Scientist: The target is molybdopterin-synthase adenylyltransferase from Burkholderiales: MKDLEHEASGNVFPGDLRERVSRQMILRELGEKGQAAISSAHFLVIGAGGLGSPAILYLAAAGAGTITVVDADTVSVSNLSRQILHTTSTVNVNKAKSAAIAVERLNPHCRIIPVPEFADAVKLKALVKNVDVILDCTDNLATRIAVSRAAHDAGKPLVFASAVRFSGQLTVFDPSVPESPCFECIFEEDDPGNDVKAAAVGVFSSVTGIVGTLQATEALKIAAGIGSTLCGRMLFIDALNMQFDTIKVKRRKRCPVCGERH

The starting binder is a nanobody, numbered sequentially along its chain: DVQLVESGGGLVQPGGSLRLSCAASESIESISFLAWYRQGPGEQRELVAVIAADGMKIYADSVKGRFTISRDNAKNMVYLLMSNLRPEDTAVYYCNRLNRPPWGQGTQVTVSS

Predicted starting complex, target first:
């Protein structure tokens, strides 16, 4: 364990970390304060696949303090066209462990904690307690519901996204914002249309790159306390026609998760 | 561009049901997002529901649990099944490619006893 506190009395960014993050740290909106917040933040990423790959890589490159990555699956050749965390050399390695290898090569200042397990409700409840921002990079409805409930119950901001074919959707659910919707305010729990997987219907490979990178962008802004997030809005991405639109989304007063609480 | 024509509106009593239809002039299979909007008297047009090409659906708070959007790519149709209708659902309903002109004529829904 590197003791950054011993190095940071007059140097907040030890080793080559200052140089590594210098290009974003000069942004007036971020500065040293915002970068320090990113470098001390703990991100929880559920899924190390098509969305998780660009999200994890950009969190790490941006100087994220700690990333916990949860994925029970192993790397297959069919993943390699879009899951850029993984390479031919990590085929048959657990995806969370493969992510750790990639992050250690990319930015050794970023602590990566691989969790090679399925993200069920019990596991998620334990994991969300000590993180600052959660990214849902999963592709199935049951897990999205479990992640959303765990994040809400723990009072943690959640960056949700989905990508299938040429389409992407992205939003932030933030329990600290009184008007914030949650996942179940917007999506029906038993609607099979909300459980469509890229493996079944296909996805244009760079679309997961776009959407996962946007997930990282929202997560970094939340951690740094800068800009405005998608909380209260849903971003729709039509990459086939290169069209981007937002709509307002609202908390449902009778939502079984977030409704009628104080 | 694709032309979207709304139909199926009418007069219905509170608690009743109605199904709106939207016919597309071209294939909708590759259209990423299709939506229903509505505009009440003296109000701005508001989003009601969105359906993505992959079947993902999003609803406005005021209609969630009562309305169902669907698409039939083979028939080039989008539908809005409205149930448990309320007087405040009275509006002209429009089908659109997610807030993109041109808008159709819409179809009037009136909920009144």
């Amino acid at each position: 364990m590197k003791d950054l506190e011993h190095e940071a009395s007059g140097n907040v960014f030890p080793g080559d970390l200052r140089e590594r993050v210098s290009r974003q740290m000069i942004l007036r909106e971020l500065g040293e304060k915002g970068q320090a917040a990113i470098s001390s933040a703990h991100f929880l990423v559920i899924g190390a696949g098509g969305l998780g790959s660009p999200a994890i890589l950009y969190l790490a490159a941006a100087g994220a303090g700690t990333i916990t990555v949860v994925d029970a699956d192993t790397v297959s050749v069919s993943n390699l066209s879009r899951q850029i965390l993984h390479t031919t050399s990590t085929v048959n390695v657990n995806k969370a462990k493969s992510a750790a290898i990639a992050v250690e090569r990319l930015n050794p200042h970023c602590r990566i904690i691989p969790v090679p397990e399925f993200a069920d409700a019990v596991k998620l409840k334990a994991l969300v307690k000590n993180v600052d921002v959660i990214l849902d990079c999963t592709d199935n409805l049951a897990t999205r519901i479990a992640v959303s409930r765990a994040a809400h119950d723990a009072g943690k901001p959640l960056v949700f996204a989905s990508a299938v074919r040429f389409s992407g959707q992205l939003t932030v659910f933030d329990p600290s914002v009184p008007e914030s919707p949650c996942f179940e305010c917007i999506f029906e729990e038993d609607d099979p249309g909300n459980d469509v997987k890229a493996a079944a219907v296909g996805v244009f490979s760079s679309v997961t790159g776009i959407v996962g990178t946007l997930q990282a962008t929202e997560a970094l802004k939340i951690a740094a306390g800068i800009g405005s997030t998608l909380c209260g809005r849903m971003l729709f991405i039509d990459a086939l026609n290169m069209q981007f639109d937002t709509i307002k989304v609202k908390r449902r007063k009778r939502c079984p998760v977030c409704g009628e609480r104080h | 561009d694709v032309q979207l024509v709304e139909s199926g509106g009418g007069l219905v009593q509170p608690g009743g049901s109605l199904r709106l239809s939207c016919a597309a002039s071209e294939s909708i299979e590759s259209i990423s997002f299709l939506a229903w909007y509505r505009q009440g008297p003296g109000e701005q047009r508001e989003l009601v529901a969105v359906i993505a090409a992959d079947g993902m659906k999003i609803y406005a708070d005021s209609v969630k649990g009562r309305f169902t959007i669907s698409r039939d790519n083979a028939k080039n149709m989008v539908y809005l099944l409205m149930s448990n209708l309320r007087p405040e659902d009275t509006a002209v309903y429009y089908c659109n490619r997610l807030n993109r002109p041109p808008w159709g004529q819409g179809t009037q829904v009136t909920v009144s006893s």

Where does it sit?

Colleague: Across the target's strands bearing F236 and I247, and the neighbouring stretch from F183 to E188. All structures and binding effects here are computed and would need checking by experiment.

Scientist: What happens to binding with Y to F at position 59 in CDR2 and N to K at 99 in CDR3?

Colleague: It's predicted to improve, so this mutant becomes the parent. Y59 only grazed the target; F59 rests against its E188 and forms a backbone hydrogen bond with its I186. Unlike N99, the longer K99 reaches target D245, I247 and T246's backbone. Either change could be responsible.

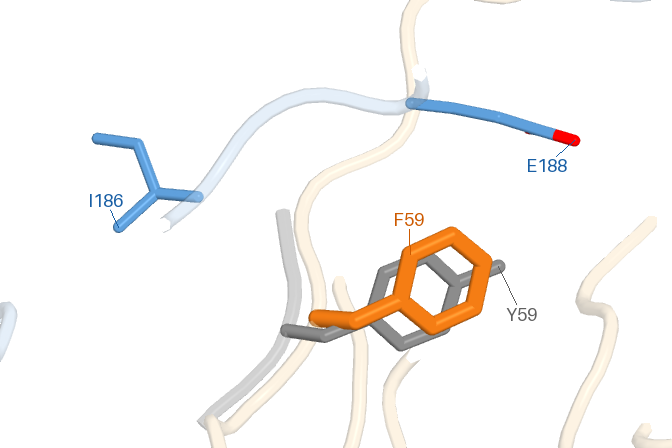
Y to F at 59 near target I186 and E188, with the old side chain gray, the new orange and the target blue. Each close-up shows one of several predicted models, with close polar atoms joined by dashes; only those that persist from model to model count as bonds in the text.

Scientist: Estimate the effect of E to S at 29 and S to A at 32 in CDR1, with A to Q at 53 and G to D at 55 in CDR2.

Colleague: Binding likely improves, and all four carry forward. Q53 lies against target R165 and hydrogen-bonds to S167, beyond alanine's reach. D55 adds a hydrogen bond to target N194. A32 loses serine's bond to target D238 but still touches it, while position 29 stays peripheral. The credit can't be divided.

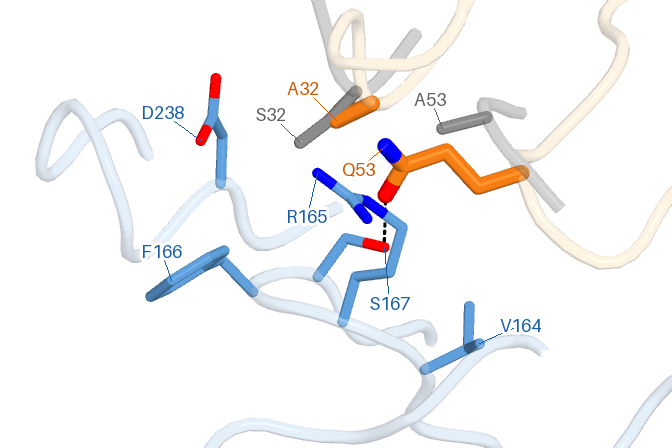
S to A at 32 and A to Q at 53, near target R165, S167 and D238.

Scientist: Would Q to A at 53 with K to N at 99 leave binding unaffected?

Colleague: No, predicted binding drops, so the parent stays. These reversals give up the hydrogen bonds to target S167 and T246, along with lysine's other contacts. At least one of the longer side chains seems to matter.

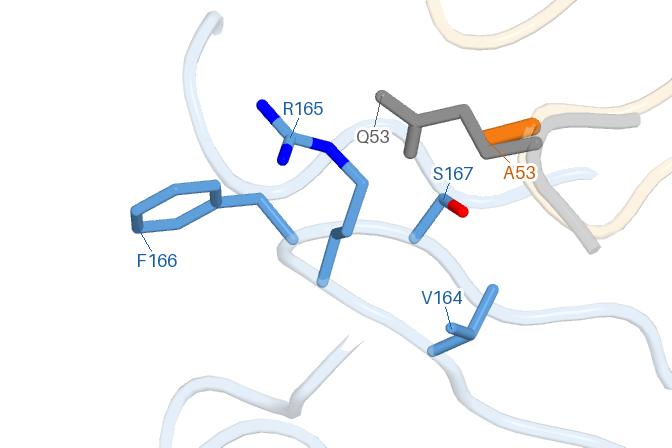
Q to A at 53, near target V164, R165 and S167.

Scientist: What happens with S to T at 29?

Colleague: Predicted binding is roughly unchanged, and serine stays. Both residues merely brush target R165, so the extra methyl probably has little to engage.

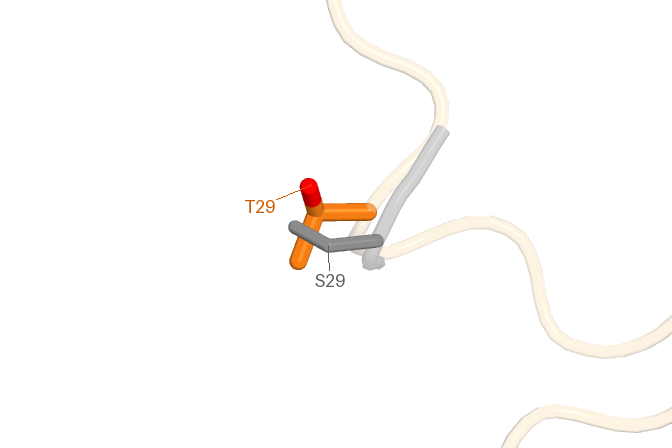
S to T at 29, with no target residue close enough to draw.

Scientist: Estimate the effect of F to H at 33 in CDR1, with D to W at 54, D to G at 55 and K to H at 57 in CDR2.

Colleague: They likely impair binding and aren't kept. F33 covered target S167, Q169, F236 and I237; the more polar histidine hydrogen-bonds to Q169 but lies only against F236. W54 trades target V164 for R165 and V201. G55 and H57 bond to target G193, D191 and N194, while K57's backbone bond to E188 goes. The new bonds apparently don't cover the losses.

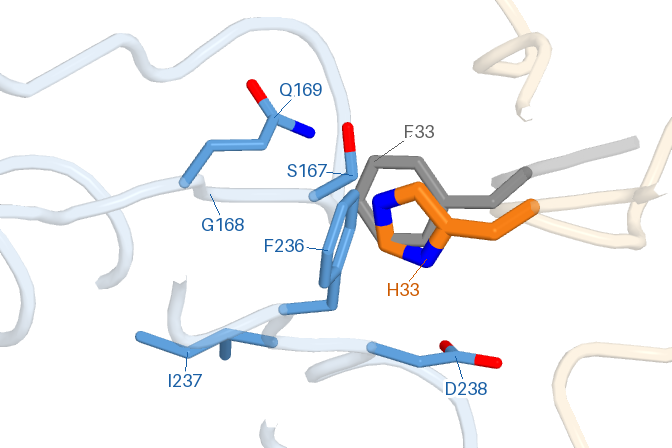
F to H at 33, near target S167, Q169, F236 and I237.

Scientist: Is binding unaffected by M to S at 56 in CDR2 and R to H at 100 in CDR3?

Colleague: No, it's expected to fall, so we keep the parent. M56 nestles among target R144, F160, F183 and F187. Little serine retains only F187, though it hydrogen-bonds to Q169. H100 loses arginine's hydrogen bond to target Q243 and salt bridge to D245. Either loss could hurt.

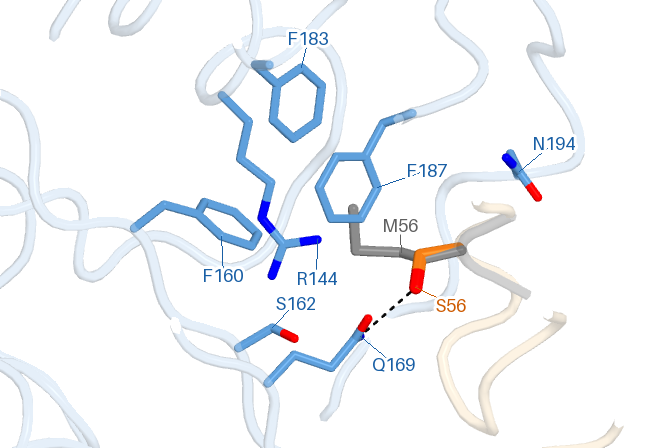
M to S at 56, near target R144, Q169, F183 and F187.

Scientist: What if we go with F to K at 33 and, in CDR2, V to P at 50, I to G at 58 and F to T at 59?

Colleague: Predicted binding gets far weaker, and the mutant is dropped. No reliable pose emerges, so its contacts are unknown. F33 and I58 both leaned on target F236, and replacing them with a charge and a glycine plausibly undermines that hydrophobic contact.

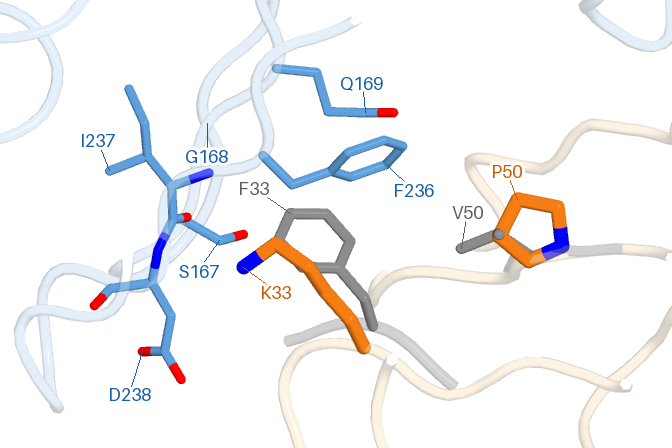
F to K at 33 and V to P at 50, laid onto the parent's pose near target Q169 and F236.

Scientist: Estimate the effect of S to D at 29, F to G at 33, M to L at 56 and, in CDR3, L to G at 98.

Colleague: They likely impair binding severely, so the parent stands. Again, the placement is too uncertain to read. The glycines remove two side chains that covered target F236, a possible but unisolated cause.

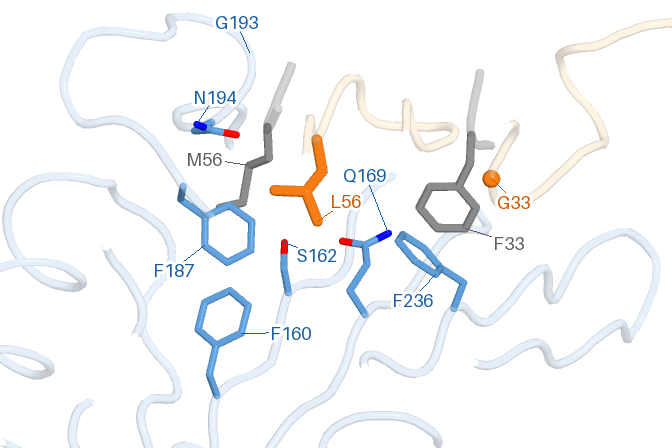
M to L at 56 and F to G at 33, near target F160, F187 and F236.

Scientist: Would D to T at 54 alone leave binding as it is?

Colleague: No, the prediction is weaker, and aspartate stays. Threonine keeps target V164 and adds R165 and V196, but its binder neighbours suffer: Q53 bonds to R165 instead of S167, and M56 loses R144 and F183. That rearrangement may outweigh the added contact.

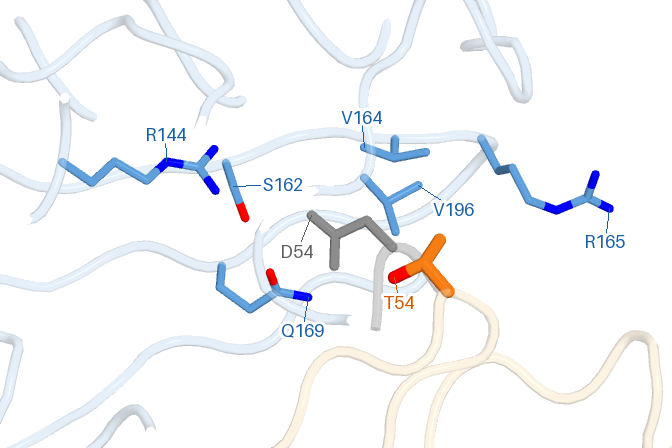
D to T at 54, near target V164, R165 and V196.

Scientist: What happens with I to M at 58?

Colleague: Binding is predicted to improve, making this the parent. Isoleucine touched target F187 and F236; methionine keeps both and adds I186 and M234. Its longer, flexible chain probably fills this hydrophobic patch better.

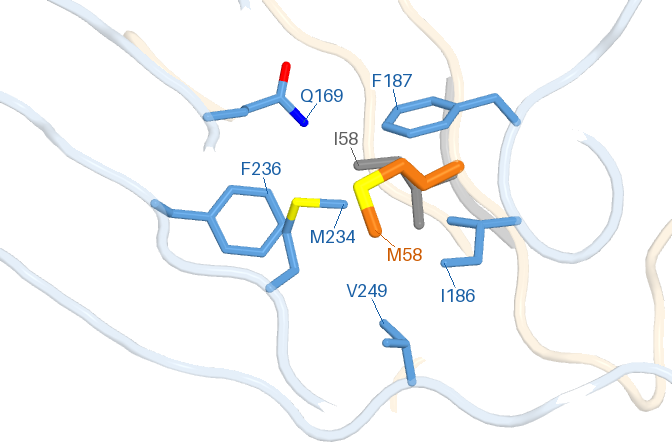
I to M at 58, near target I186, F187, M234 and F236.

Scientist: Estimate whether F to V at 33 improves, impairs or maintains binding.

Colleague: It likely impairs it greatly, so phenylalanine stays. Of the ring's target partners, valine keeps only F236. The binder's K57 and F59 also lose their backbone bonds to the target. Being hydrophobic seems insufficient here without the ring's breadth.

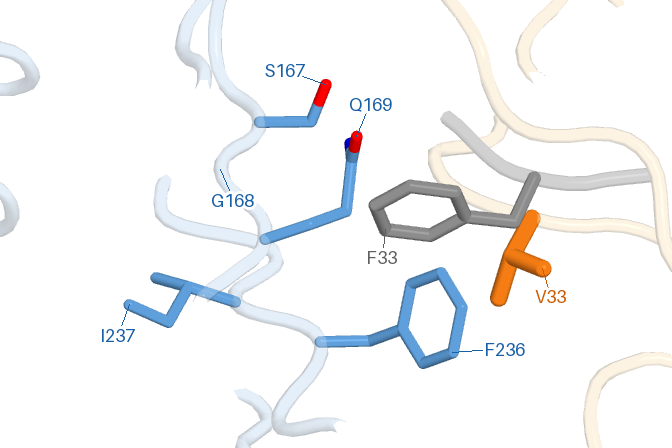
F to V at 33, near target S167, Q169, F236 and I237.

Scientist: Is it true that L to T at 98 makes no difference?

Colleague: No, predicted binding drops sharply, and leucine stays. Threonine hydrogen-bonds to target D245 but gives up leucine's contacts with F236 and I247, while the binder's K99 loses D245 and T246. A polar bond looks a poor substitute for that hydrophobic cover.

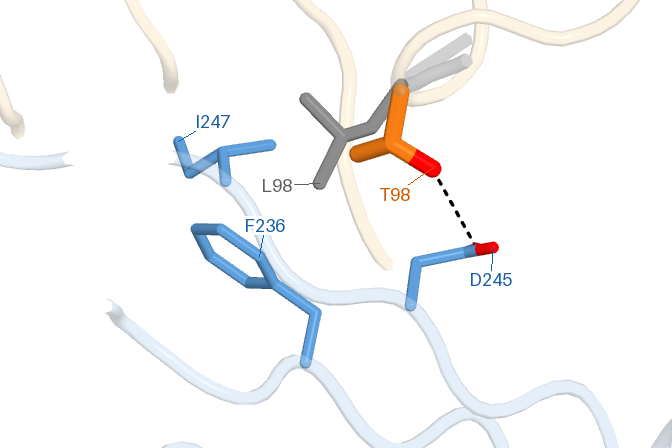
L to T at 98, near target F236, D245 and I247.

Scientist: What about A to P at 32, M to F at 56, F to I at 59 and L to R at 98?

Colleague: Binding is predicted to be much weaker, so none is kept. Without a dependable pose, explanations are guesses: arginine may sit badly by target F236 and I247, or a rigid ring may not fit methionine's space.

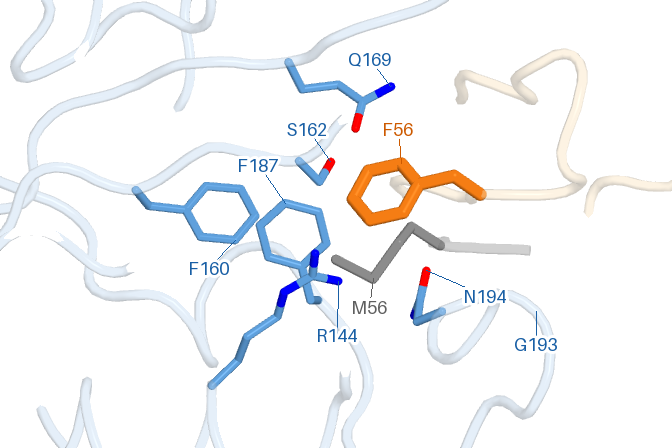
M to F at 56, near target R144, F160 and F187.

Scientist: Estimate the effect of A to T at 52 in CDR2, D to V at 54, K to P at 57 and L to V at 98.

Colleague: They likely impair binding heavily and are discarded. The binder shifts: V54 leaves target V164 for E188 and R252, T52 just grazes I186, and V98 keeps F236 but loses I247. Proline has no backbone NH, which may explain why position 57 loses its bond to target E188.

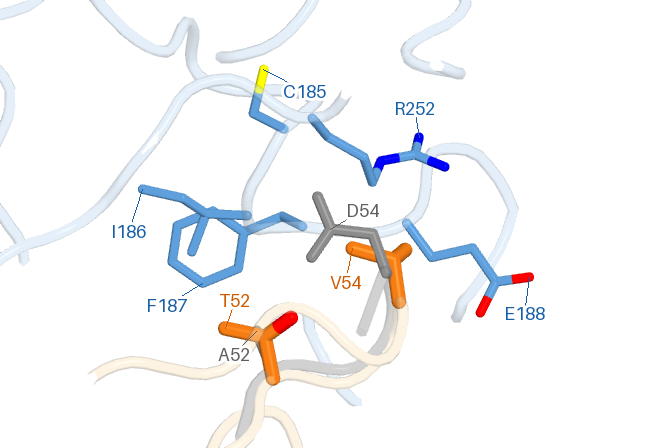
D to V at 54 and A to T at 52, with the parent laid onto the new pose near target I186, E188 and R252.

Scientist: Which design is best overall?

Colleague: The parent carrying M58, predicted to bind far better than the start, with a moderately confident interface: DVQLVESGGGLVQPGGSLRLSCAASESISSIAFLAWYRQGPGEQRELVAVIAQDDMKMFADSVKGRFTISRDNAKNMVYLLMSNLRPEDTAVYYCNRLKRPPWGQGTQVTVSS

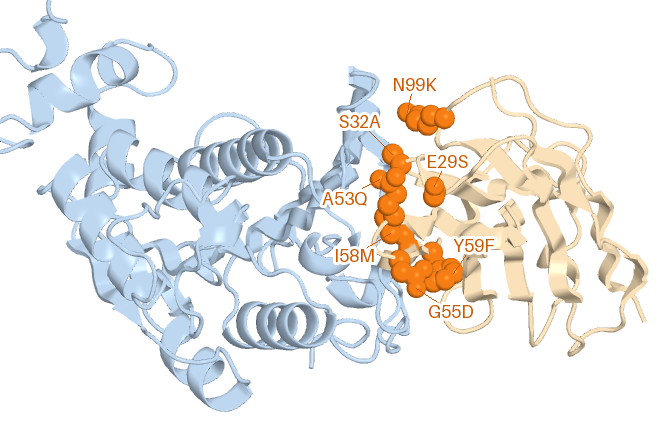
The final complex, with the target pale blue, the binder pale orange and side chains differing from the start as orange spheres.

Scientist: So what does this target want?

Colleague: The predictions favor hydrophobic cover around its F236, supplied by the binder's broad F33 ring, L98 and flexible M58. With less certainty, they favor M56 against target F183 and F187, backbone bonds from binder 57 and 59 to target E188 and I186, and long polar side chains at the rim: the binder's Q53, K99 and R100. Binder position 54 does best as aspartate among those tried, while 29 accepts serine or threonine. Avoid shrinking 33 or 98, or trading their hydrophobic contacts for a hydrogen bond.